The binder covers a helical surface of a GYD domain superfamily protein from the Terrabacteria group. Alanine, leucine and isoleucine side chains form a nonpolar patch on this surface, alongside lysines, arginines, a serine and a few acidic residues. The starting design is a helical minibinder of 90 residues.

Target sequence: MTFVTLVRLTTEGAKTIGEGRKRYEAYEKLVNDAGGRVVAAYGLLGEYDIVTVTELPNEKAAARIALAAGSRGTVSTQTLTAIPIKEFYDMAEEAVGAAKAAR

Starting design: MTAAELLKKYIDESNFDEEDKKFLKMFIDSLVEEDLSDREILKALYRYARKAEDREDKKTAFLIIRRVRREVLGEEDEEEEEELEKVENN

Predicted starting complex, target first:
């Protein structure tokens, strides 16, 4: 399953940003150990500071990793379940067809 | 023994299900990889456990954290003791 995590640095995270690479590397290790991988990660300009895209075996793994990341007190996170864009539209078209048939 | 070593020992001896034991040990390993102190590892695990939905899991984790904090640092944490009391009374 694919997840998108939006990250905001807390005041502590920003003050200690020089340690940020180590935090990211520990996070990546945790994702890998949980049977997943980090597909992409970017620093952002704007309201959010970092985004990651991960593959993980299930939502419970994603929730555990998000809680673990937040427990450091250096970030707050929002994790979104992501659906590949083709699959997203296939599901939407199926739902529209079912709604039409039920009328 | 380090906080990480004792935490893993008591987690293994606990009633956590095997999936939870495995993840908690992986999380602790990631904190060691970040080169955190014993105190920082204990605080991070506390913050993780505080957000647990299952009351028994939360209680088990808090008891383990308290035990290790006492054994390794010879101290207690006021917030952690307050939160444990809330879980034990509910």

All structures and binding outcomes here are computed predictions, with no experiment behind them. Each trial makes one or more swaps in the binder and is compared with the reference, the best design up to that point.

## Trial 1: F23P/Y48N

For F23P/Y48N, the call is far worse predicted binding. In the reference, the binder's F23 on helix 2 rests against target L30, R64 and I65, while its Y48 on helix 3 covers target R64, L67 and A68. The variant cannot be placed reliably on the target. Removing both rings probably strips away much of the nonpolar contact, and proline may also distort helix 2, but the two effects cannot be separated.

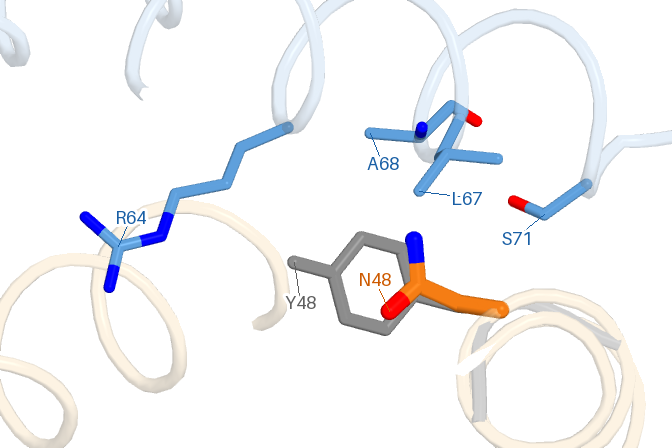
Y48N is laid onto the reference pose beside target R64, L67, A68 and S71, with the old side chain in gray, the new one in orange and target residues in blue. Throughout, dashed lines are the polar contacts of just the one model drawn; the text follows the consensus of the predictions, so the two can differ.

## Trial 2: D35Y

Once D35Y is made, the predicted interaction with the target is weakened. D35, in a binder loop, forms a salt bridge with target K22. Tyrosine still lies against that lysine but cannot pair with its charge, which may account for the decline. The binder's S30 also loses contact with target A26.

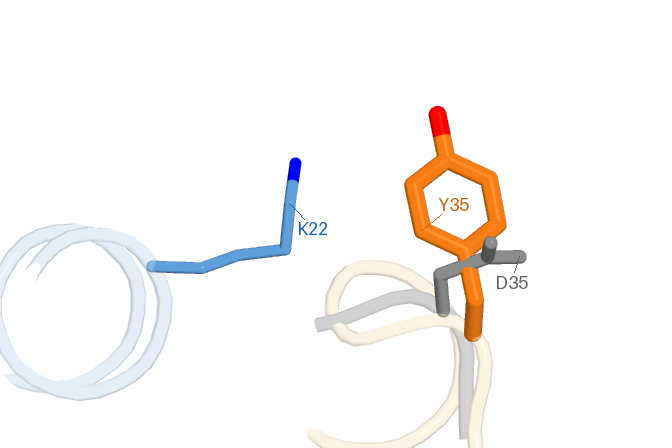
D35Y is shown with target K22.

## Trial 3: E19L/F27H

The E19L/F27H double swap sharply reduces predicted affinity for the target. Both positions are on binder helix 2, where E19 lies along target R64 and forms a salt bridge with it, and F27 sits against target A68. The variant has no dependable bound model. Leucine gives up the charge pairing and histidine brings a more polar ring to a nonpolar spot, so either could be responsible.

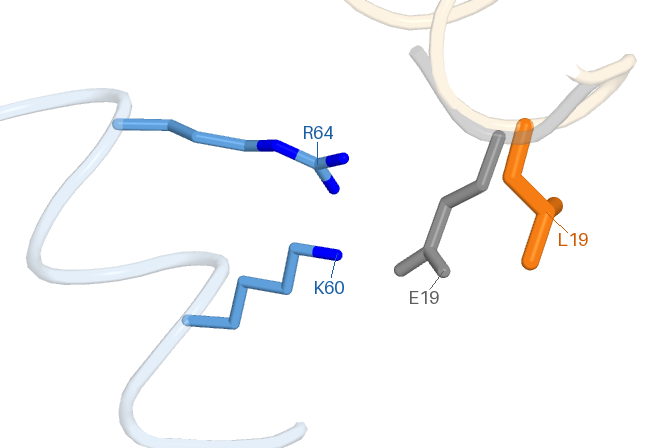
E19L is laid onto the reference pose near target K60 and R64.

## Trial 4: R47N/Y48F

With R47N/Y48F in place, the binder is predicted to outbind the reference. On binder helix 3, N47 keeps the contact that arginine makes with target S71 and adds a hydrogen bond to its backbone. F48 covers target R64, L67 and A68 just as tyrosine does, so the hydroxyl seems dispensable. Elsewhere, the binder's D20 gains a salt bridge with target K60, and its E19 lets go of target R64.

The new hydrogen bond is a plausible source of the gain, although neither swap is tested alone. Both are carried forward in the new reference.

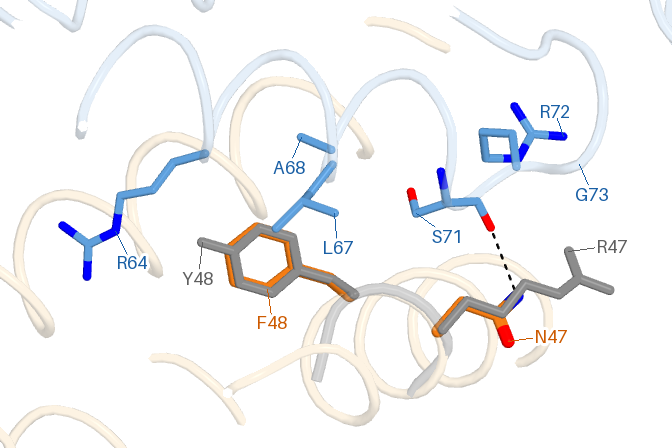
R47N/Y48F is shown with target R64, L67, A68, S71 and R72.

## Trial 5: S30Y

Taken alone, S30Y is expected to make the binder hold the target far less tightly than the reference does. The small S30 on binder helix 2 sits against target A26, whereas tyrosine also reaches target Y27 and L30. Binder E34 gains contact with target R72 but leaves K22, and binder A44 meets target S71. Meanwhile, the binder's F23 loses target L30 and I65. The bulky ring may therefore win its own contacts at the expense of more valuable ones.

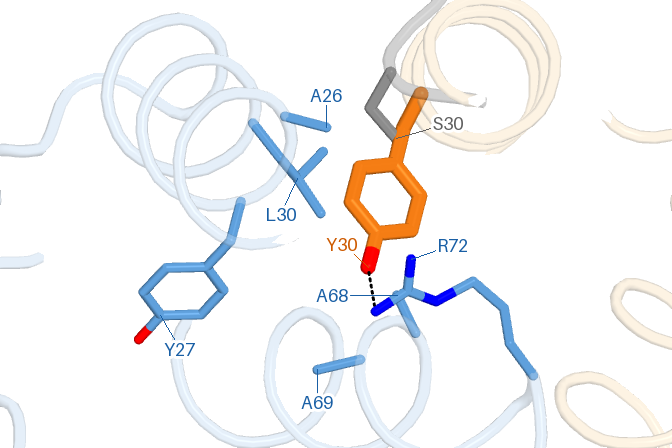
S30Y is shown with target A26, Y27, L30, A68, A69 and R72.

## Trial 6: F27I

For the F27I variant, the modelled interface binds far worse. The ring of F27, on binder helix 2, covers target A68 in the reference, and with isoleucine no trustworthy bound arrangement emerges. A shorter, β-branched side chain probably cannot fill the space over the small alanine as the ring does. Being hydrophobic is apparently not enough at this position.

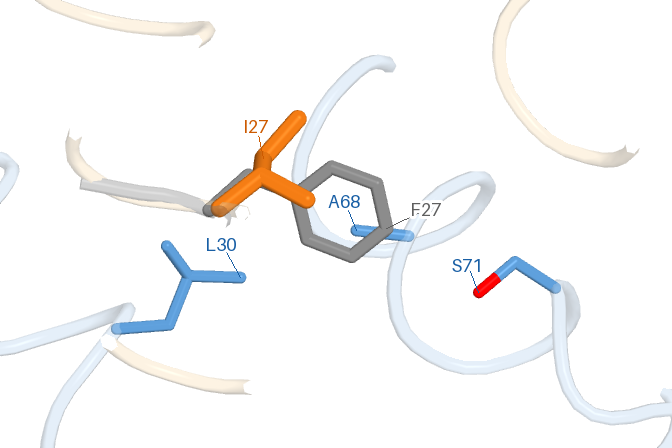
F27I is shown with target L30, A68 and S71.

## Trial 7: F62L

For F62L, the call is no appreciable difference in predicted binding. Position 62 lies on binder helix 4, and neither phenylalanine nor leucine makes lasting contact with the target, which likely explains the tolerance. The reference keeps F62.

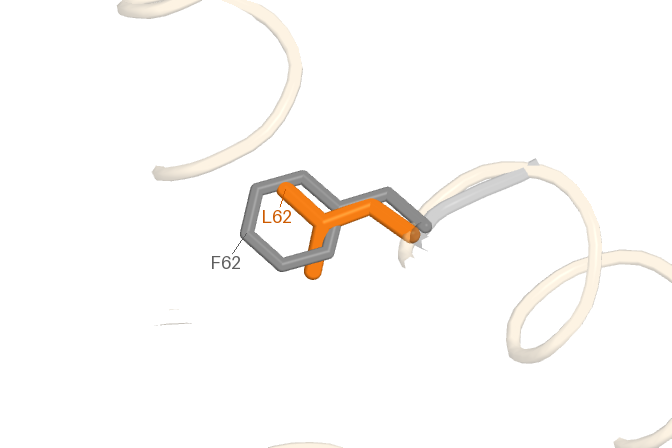
F62L is shown with no target residue close enough to be drawn.

## Trial 8: E40K

Once E40K is made, the predicted interaction stays about as it is in the reference. E40 on binder helix 3 only grazes target R72, and lysine puts a positive charge near that arginine. Like charges repel, but this contact is perhaps too marginal for the reversal to matter. The swap is not kept.

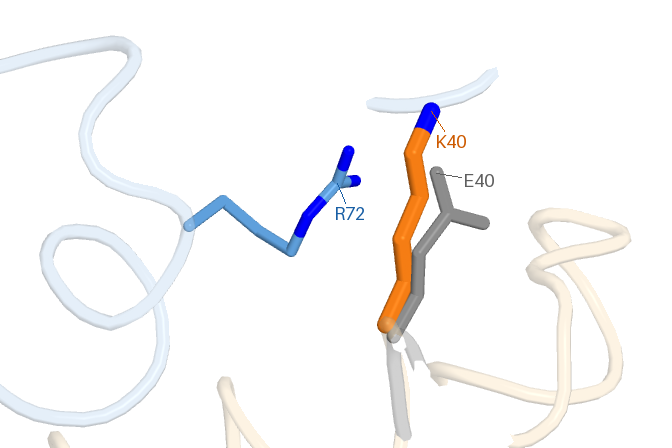
E40K is shown with target R72.

## Trial 9: E19L/N47D

The E19L/N47D double swap greatly lowers computed affinity. In the reference, E19 on binder helix 2 now pairs with target K60, and N47 on helix 3 touches target S71 and hydrogen-bonds to its backbone. The variant finds no reliable position on the target.

Leucine cannot form the salt bridge, and aspartate, though close to asparagine in shape, lacks its hydrogen-bond donor. E19L has now appeared in two poor variants, but each time with a second swap, so its own cost is unknown.

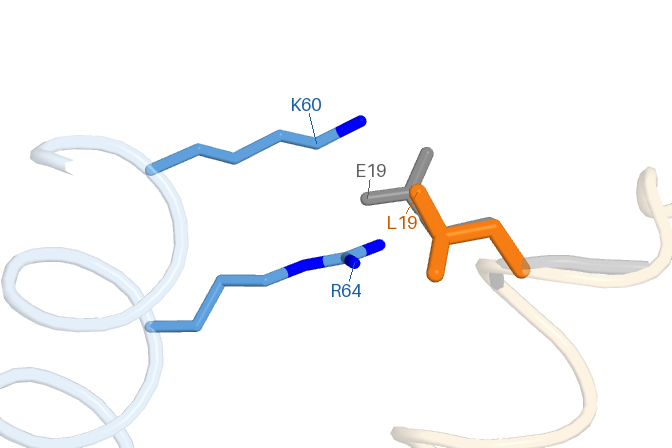
E19L is overlaid on the reference pose beside target K60 and R64.

## Trial 10: D35E

With D35E in place, the modelled binder roughly matches the reference. The longer acid in the binder loop keeps the salt bridge with target K22, which fits the idea that charge is what tyrosine lacks here. The binder's D20 loses its bridge with target K60 at no evident cost. The reference retains D35.

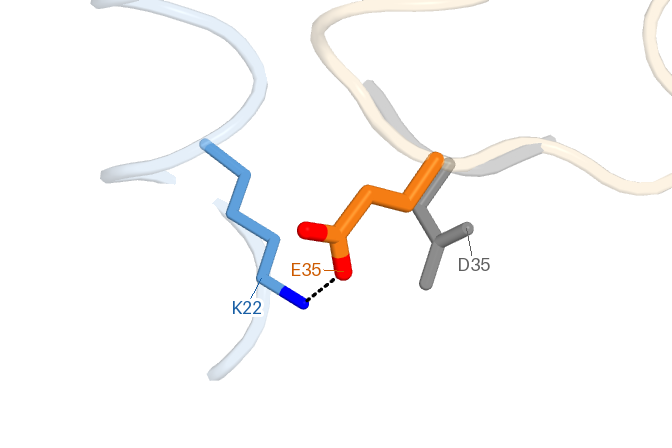
D35E is shown with target K22.

## Trial 11: D20A/A44G

The D20A/A44G variant is expected to bind the target much less tightly than the reference. D20 on binder helix 2 forms salt bridges with target K60 and R64, whereas alanine merely brushes R64. The binder's E19 picks up a bridge with target R64, but this does not rescue the variant. On binder helix 3, A44 lightly touches target S71 and R72, and glycine keeps only the faint contact with S71.

The lost acid is a likely cause, though glycine may also destabilize helix 3, and the trial cannot apportion the two.

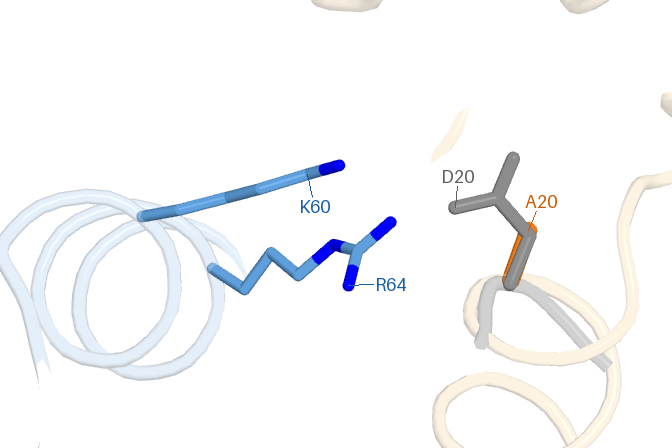
D20A is shown with target K60 and R64.

## Trial 12: E33F

For the E33F variant, the interface is predicted to bind better. E33 on binder helix 2 lies against target K29 alone, while phenylalanine spreads across target K22, E25, A26 and K29. Lysine and glutamate have nonpolar stems beneath their charged tips, and together with the alanine these probably make a good seat for a flat ring. The binder's S30 draws away from target A26 without cancelling the gain. E33F joins R47N/Y48F in the new reference.

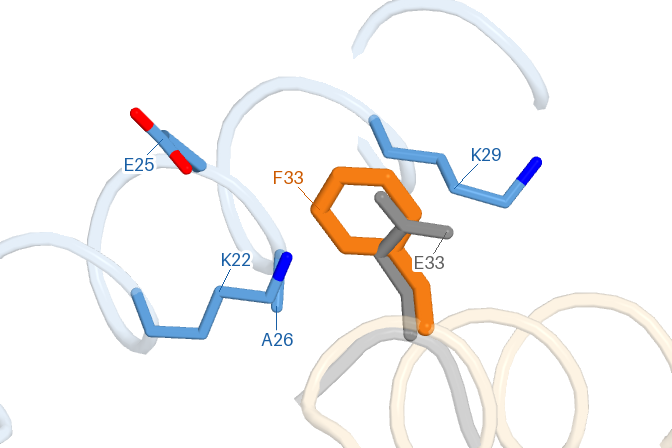
E33F is shown with target K22, E25, A26 and K29.

## Trial 13: F23I/E34V

For F23I/E34V, the call is much weaker predicted binding. On binder helix 2, F23 contacts target L30, R64 and I65, while E34 lies against target K22, R23 and A26 and forms a salt bridge with R72. The variant's placement is too uncertain to yield contacts. Both replacements are shorter and β-branched, so lost ring contact, lost charge and a less stable helix are all possible causes.

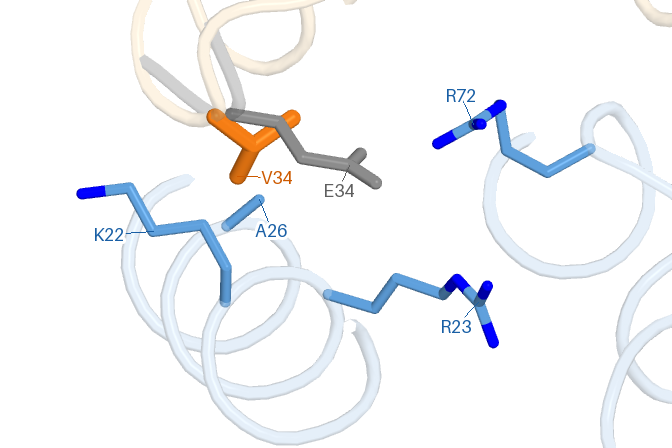
E34V is laid onto the reference pose near target K22, R23, A26 and R72.

## Trial 14: F27L/F33E

Once F27L/F33E is made, the computed interaction is severely undermined. On binder helix 2, L27 still touches target A68, but the restored E33 keeps only target K29 and gives up K22, E25 and A26. The binder's D35 regains a salt bridge with target K22, which the reference now lacks.

Undoing E33F should cost something. The drop is larger than the earlier gain, however, which hints that leucine is also a poor substitute for F27.

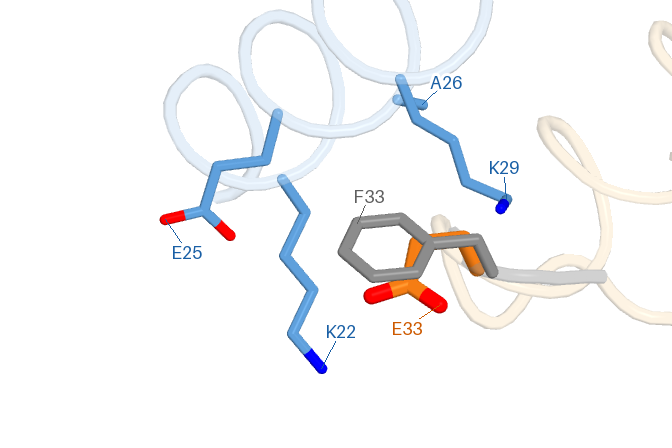
F33E is shown with target K22, E25, A26 and K29.

## Trial 15: M26I/D29S

The M26I/D29S double swap is about neutral for predicted affinity. On binder helix 2, I26 keeps methionine's contacts with target D33 and A34 and adds target L30, which the binder's F27 now reaches as well. Binder position 29 only skims target K29, whether it holds aspartate or serine. The contacts do not explain why the extra packing brings no net gain, and neither swap is kept.

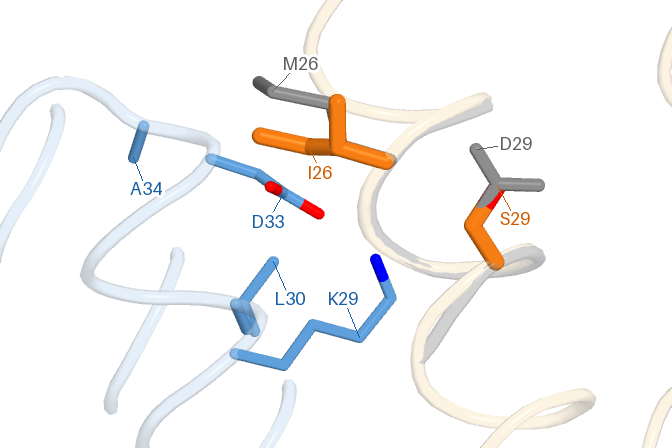
M26I/D29S is shown with target K29, L30, D33 and A34.

## Trial 16: S30D/F33M

With S30D/F33M in place, the binder is predicted to fall far short of the reference. On binder helix 2, S30 only brushes target A26 and L30, whereas aspartate presses a charge against these nonpolar residues. M33 keeps target E25, A26 and K29 but misses K22.

Elsewhere, binder F23, M26 and E34 lose target I65, A34 and K22, respectively. Binder D35 gains a salt bridge with target K22, and binder A44 meets target S71. Several of these shifts also occur with S30Y, which suggests crowding at position 30, although losing the ring at 33 may contribute.

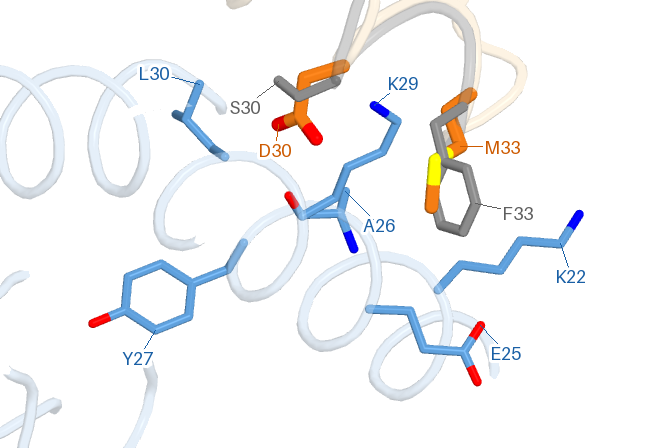
S30D/F33M is shown with target K22, E25, A26, Y27, K29 and L30.

## The final design and what the target favors

The best design is that of trial 12. It carries E33F/R47N/Y48F, has a confidently modelled interface, and is predicted to bind far better than the starting design.

Final design: MTAAELLKKYIDESNFDEEDKKFLKMFIDSLVFEDLSDREILKALYNFARKAEDREDKKTAFLIIRRVRREVLGEEDEEEEEELEKVENN

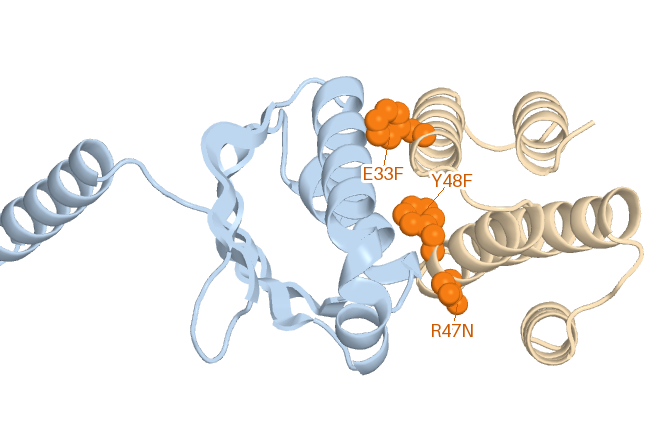
The whole final complex is shown with the target in pale blue, the binder in pale orange and the side chains of E33F/R47N/Y48F as orange spheres.

The predictions favor a binder that lays aromatic rings from helices 2 and 3 over the target's L30, I65, L67 and A68 and the stem of R64. Phenylalanines at binder positions 23, 27 and 48 do this, with the most direct evidence for F27, since the others change only in pairs. Phenylalanine at 33 extends the cover to target K22, E25, A26 and K29 and is the only gain traced to a single swap. Asparagine at 47, favored together with F48, offers a hydrogen bond to the backbone of target S71.

Around these rings, the predictions favor acids at binder positions 19, 20 and 34, facing target K60, R64 and R72, though each is removed only alongside another swap. At binder position 35, either acid fares better than tyrosine, and position 30 appears to need a small, uncharged side chain. Positions 26, 29, 40 and 62 tolerate the swaps tried. The changes to avoid are bulk or charge at 30, replacement of the interface rings by aliphatic or polar side chains, loss of the salt-bridging acids and, more tentatively, proline or glycine within the contact helices.